# A minibinder at the surface of a cupin domain

The target was an (S)-ureidoglycine aminohydrolase cupin domain-containing protein from Chloroflexota: MSNQDGLIRSIDPHSAVLDSWPITERDILQGTPAASGKVLWQSDNQCLLNGVWSCTPGSFEFDFTWDETIYFINGRVEISDESGHSQIYNGGDYIHITKGTKTVWKVKQKILKVFYIRSDDPVVF

The starting design was an 84-residue minibinder: DDFIPVYKVIRKVKRILRNSNDPEELEKAIAELRKYIKEQKEKLKNETDEEEAKDYADMIENLERLLKEVIAKEKAVKAKQAAQ

A model of the two together, with the target as the first chain:
């Protein structure tokens, strides 16, 4: 573990200034979802990271090439996979999406989430 | 919720818009979009839950926008072929 700036880091997800993390137009299915986020911490090899993410309403595809654990702070999203499984998540829900899962996200109400990513390869936003 | 089949159609149509200049493939995309628009309109007509009704209405708008795009591409492709 590498921590060059300190031993404890924090973000207030409700007031943090988030950077634009645009969703690739090719992956957008409906509307104009606009995503933004901020990394709290990332390991030296860039394979582990956590942070805050937000997204406005719309639908898009996302193929998970990493494992991701998510806690939804606010919002409402339907997440579907290739098998046809579909579930609505709201603020307060805590989920894990395993590497290899191909999903469709339908953001019904603006999402605010915290996430932790474990990847086999470096992650760059 | 019936969104998964319509997502497959949207994905297919967007791929066709990016990659195809075949008028027959474009015509099939137009027909399929019209079918799904009709189905979504019937679902909207019978829906009493406001959130679900909004979802159907938003999907209809999205599908109608894609339909206009495919029709415009078909017209352009046919015009180019006729000029050759």

The site combined a stretch of the target's helix and loop, from E25 to Q30, with strands carrying S59, E61, S80, V104 and K106. The binder met it with its first and third helices. All structures and outcomes here came from computational prediction, not from an assay.

## 1. Positions 7 and 19

The first candidate substituted Y to L at position 7 and N to D at position 19, and its predicted hold on the target was far tighter. Y7 had rested on target L29 and V104. Leucine kept both and also reached S59 and K106, perhaps fitting this partly nonpolar patch better. Position 19 made no lasting contact in either form, but neither substitution could be credited alone. Both entered the working design.

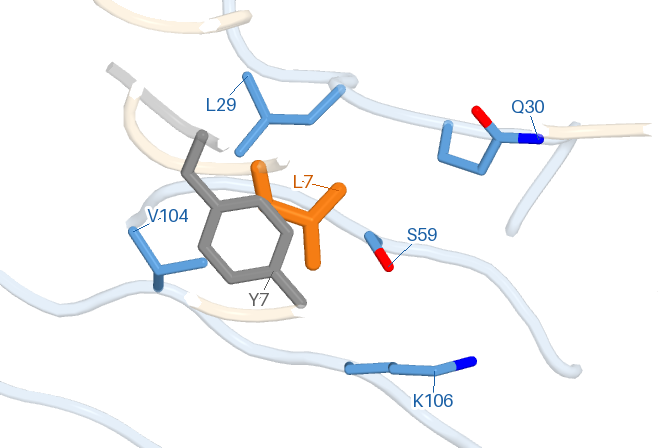
Y to L at position 7 near target L29, S59, V104 and K106, with the old side chain gray, the new one orange and target residues blue. In every panel, a dashed line is a polar contact in that particular model; the description keeps to bonds found in a majority of the models.

## 2. Position 11

R to V at position 11 was predicted to be highly detrimental to binding. Arginine had lain across target L29, E61 and V104. The shorter valine no longer reached V104, and hydrogen bonds from binder K8, K14 and N62 disappeared. The long side chain probably helped seat the helix.

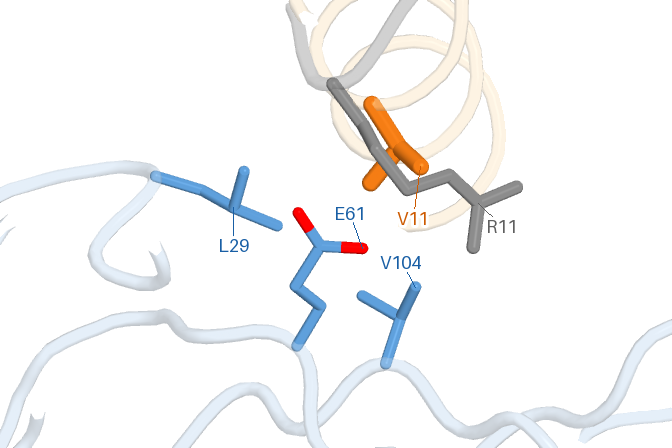
R to V at position 11, with target L29, E61 and V104.

## 3. Position 8

K to R at position 8 was a large setback for modelled binding. Both residues hydrogen-bonded to target S80 and the backbone of D81, so the contacts did not explain the loss.

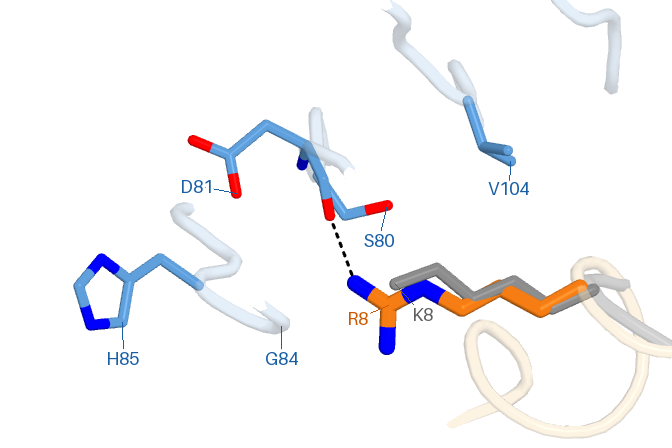
K to R at position 8, beside target S80 and D81.

## 4. Position 15

R to K at position 15 was expected to weaken binding. Arginine had formed a salt bridge with target E61, whereas lysine found no stable partner, and binder K8 lost its hydrogen bond to target S80. Positive charge alone was apparently insufficient.

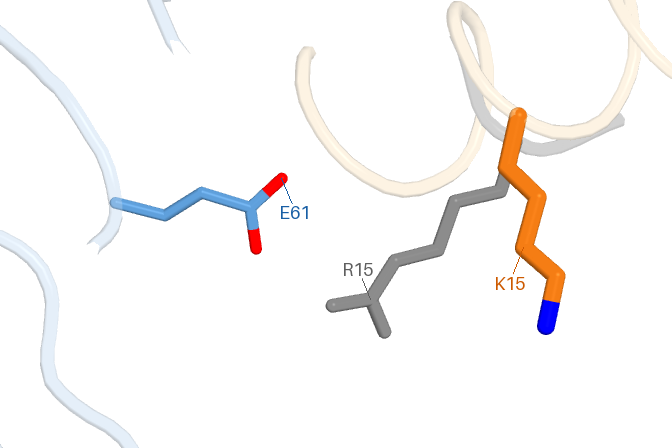
R to K at position 15, with target E61.

## 5. Positions 14 and 15

With K to N at position 14 and R to H at position 15, the predicted hold was about the same. Asparagine gave up lysine's hydrogen bond to the backbone of target I28 and only grazed the surface. Histidine replaced the salt bridge to target E61 with a hydrogen bond. The pair was not retained.

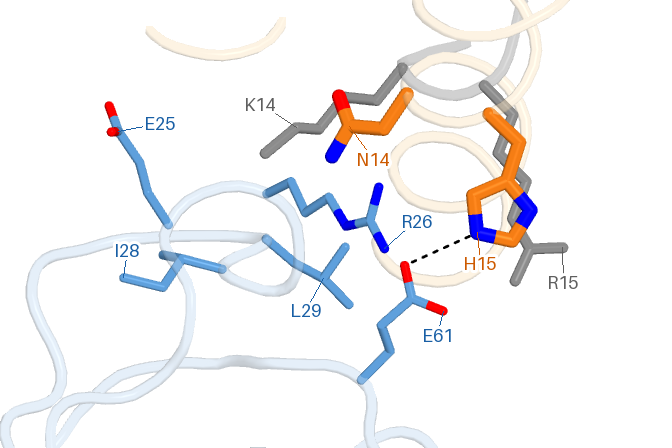
K to N at position 14 and R to H at position 15, near target I28 and E61.

## 6. Positions 15 and 18

R to H at position 15, with R to E at position 18, was predicted to benefit binding. Histidine again hydrogen-bonded to target E61. Binder R18 had pressed against target R26, setting positive charges side by side, whereas glutamate kept the packing and formed a salt bridge. Relief of that repulsion was a plausible cause, although it was not tested separately. Both substitutions joined the working design.

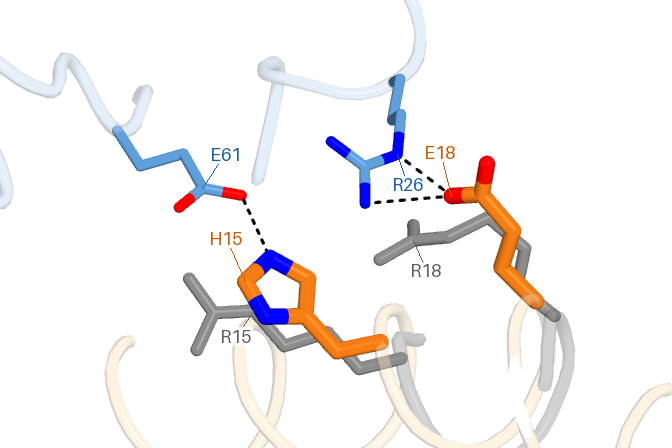
R to H at position 15 and R to E at position 18, with target E61 and R26.

## 7. Positions 18 and 59

E to D at position 18, with M to L at position 59, was a major setback for computed binding. The shorter aspartate kept the salt bridge to target R26 but lost the packing. Leucine merely brushed target Q30, against which methionine had rested. The binder shifted, and its F3 and I4 left their former partners. Lost reach at either position might have been responsible.

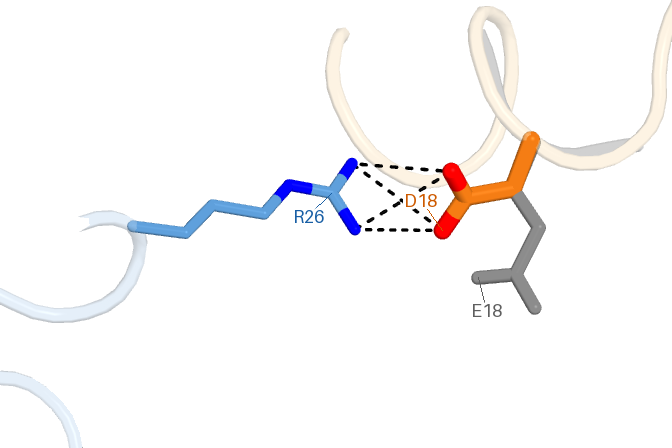
E to D at position 18 beside target R26, with the old binder laid onto the new pose.

## 8. Positions 7 and 62

L to Y at position 7 and N to T at position 62 were together expected to make binding much weaker. Tyrosine gained hydrogen bonds to target Q30 and S59 but lost contact with K106. Threonine still lay against target Q30, without asparagine's hydrogen bonds to that residue and the L29 backbone. New polar contacts at one position did not rescue the pair.

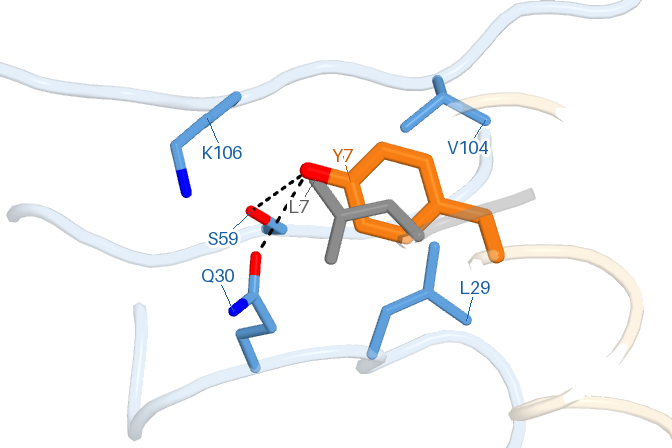
L to Y at position 7, among target L29, Q30, S59, V104 and K106.

## 9. Positions 19 and 58

With D to F at position 19 and D to S at position 58, the predicted hold was far looser. Serine hydrogen-bonded to target Q30, which aspartate had only skimmed, and position 19 remained without a regular partner. However, binder H15 lost its hydrogen bond to target E61, and binder E18 its packing on target R26. Removing either negative charge could have contributed.

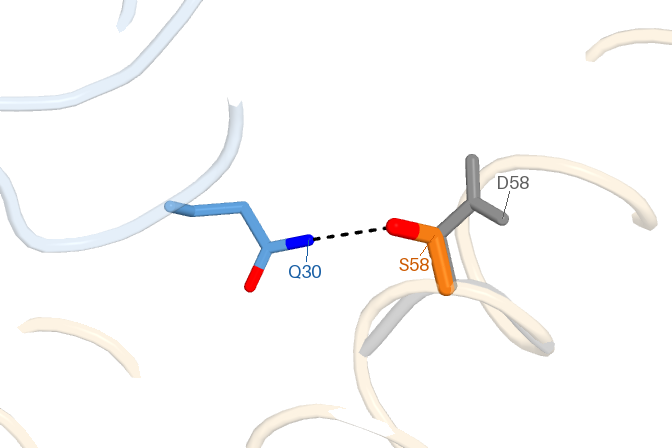
D to S at position 58, with target Q30.

## 10. Position 62

N to W at position 62 was predicted to be strongly detrimental to binding. Tryptophan kept the hydrogen bond to the target's L29 backbone and lay against Q30 and G31, but lost the hydrogen bond to Q30. Binder K8 and H15 also lost hydrogen bonds, suggesting that the bulky ring disturbed the fit farther away.

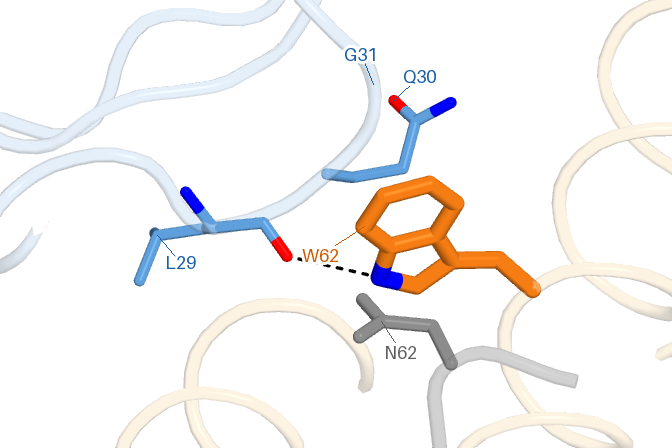
N to W at position 62, with target L29, Q30 and G31.

## 11. Positions 7 and 58

L to I at position 7, with D to R at position 58, was a severe setback for predicted binding. The candidate could not be placed reliably on the target, so no new contacts could be read. Either isoleucine's different branching or the charge reversal near target Q30 might have been the cause.

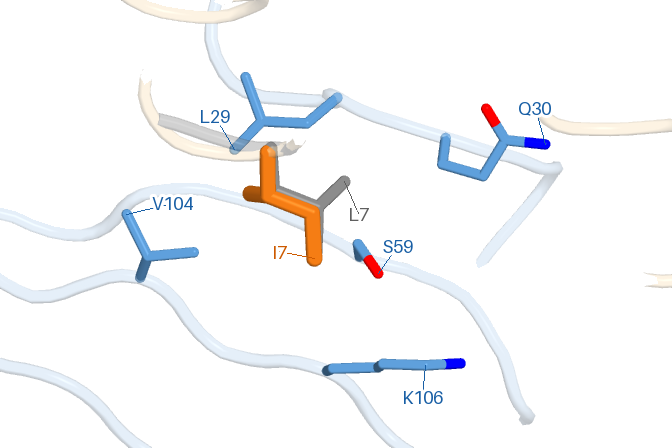
L to I at position 7 near target L29, S59, V104 and K106, with the variant laid onto the earlier design's pose.

## 12. Position 19

D to N at position 19 was expected to weaken binding greatly. Neither residue touched the target consistently, yet binder R11 lost its packing on target L29 and V104, and binder H15 its hydrogen bond to target E61. Because these side chains differ mainly in charge, longer-range attraction to target R26 was a possible explanation. This reversal also suggested that D19 had contributed to the first candidate's gain.

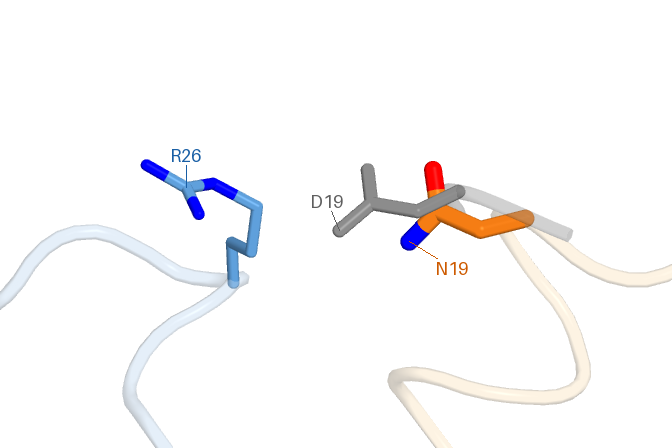
D to N at position 19, with target R26.

## 13. Position 1

With D to S at position 1, the modelled hold was essentially unchanged. Aspartate had sat near the like-charged target E78, while serine made only glancing contact with E78 and K108. Repulsion at a flexible chain end probably cost little. The working design kept D1.

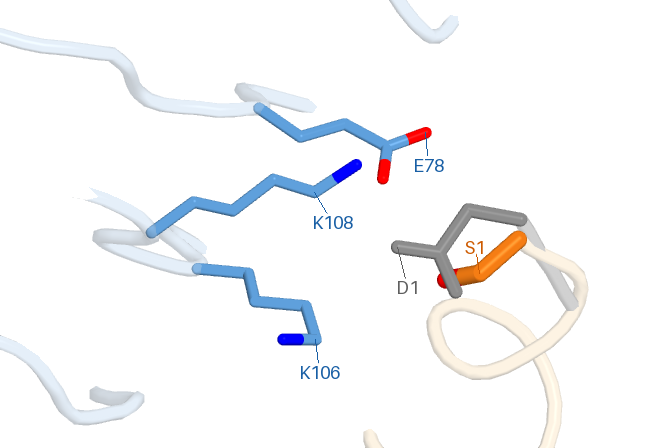
D to S at position 1, near target E78 and K108.

## 14. Positions 4 and 18

I to L at position 4, with E to G at position 18, was predicted to be very detrimental to binding. Leucine stayed on target S80 but traded E78 for V104. Glycine lost both the packing and the salt bridge with target R26, and it also tends to destabilize helices. The two effects could not be separated.

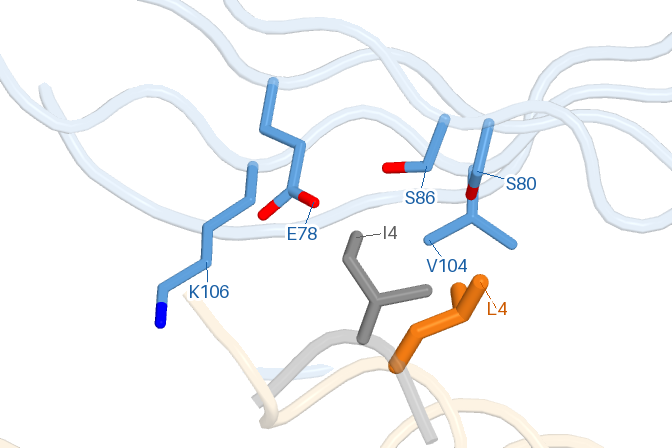
I to L at position 4, with target E78, S80 and V104.

## 15. Position 18

E to Y at position 18 was an improvement for predicted binding. Tyrosine gave up the salt bridge but still lay against target R26, where an aromatic ring can stack on the guanidinium group. Binder K14 gained a salt bridge to target E25 and packing on R26, and binder H15 settled against target E61. Covering R26 seemed to matter more than pairing with its charge from this position. Y18 entered the working design.

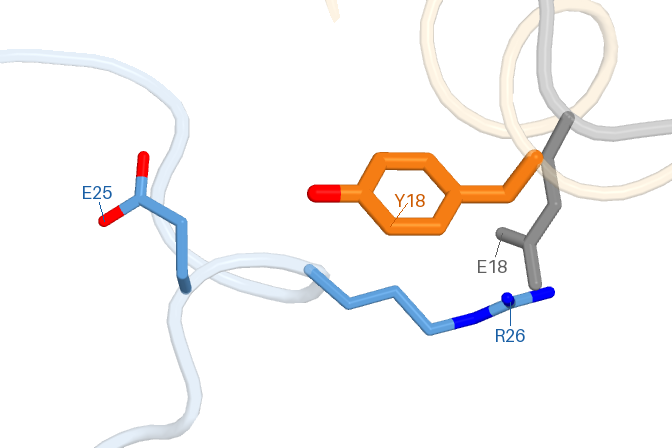
E to Y at position 18, with target E25 and R26.

## 16. Position 62

N to W at position 62, now alongside Y18, was expected to make binding weaker. Tryptophan spread over target L29, Q30 and G31 and kept the L29 backbone hydrogen bond. It again lost the hydrogen bond to Q30, and binder K14 lost its salt bridge to target E25. Broader packing apparently could not replace asparagine's polar fit, and N62 was kept.

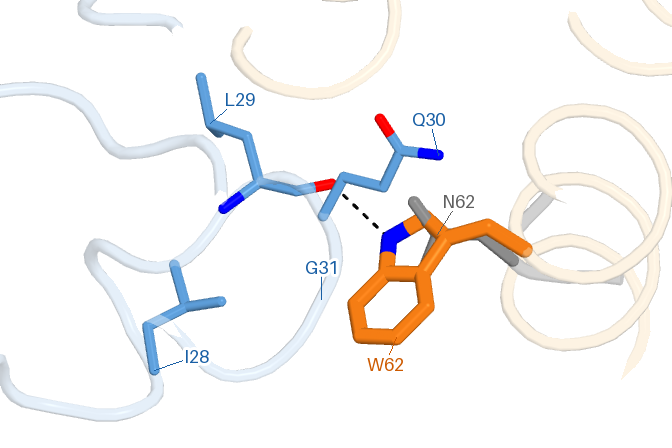
N to W at position 62, against target L29, Q30 and G31.

## What the target favors

The best design was candidate 15, which carried L7, H15, Y18 and D19 and was predicted, in a confident pose, to bind far better than the start: DDFIPVLKVIRKVKHILYDSNDPEELEKAIAELRKYIKEQKEKLKNETDEEEAKDYADMIENLERLLKEVIAKEKAVKAKQAAQ

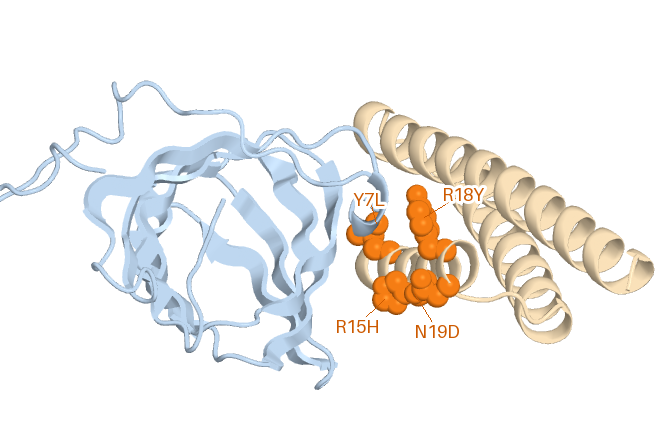
The final complex, with the target pale blue, the binder pale orange and side chains that differ from the start as orange spheres.

The predictions favored a first helix anchored over target L29 and V104 by leucine at position 7 and a long arginine at position 11. Around this center, they favored lysine at position 8 for target S80 and D81, and a residue able to bond with target E61 at position 15, such as histidine. Target R26 was best served by an aromatic ring at position 18 and a negative charge at position 19, where aspartate formed a salt bridge with it in the final model. On the third helix, asparagine at position 62 suited the target's L29 backbone and Q30.

Binder I4, K14 and M59 also supported the modelled interface, although their separate contributions were unresolved. The predictions argued against shortening position 11, enlarging position 62, neutralizing position 19, or placing a short or positively charged residue at position 18. Even exchanges between lysine and arginine were unfavorable at positions 8 and 15, suggesting that this surface read side-chain shape as well as charge.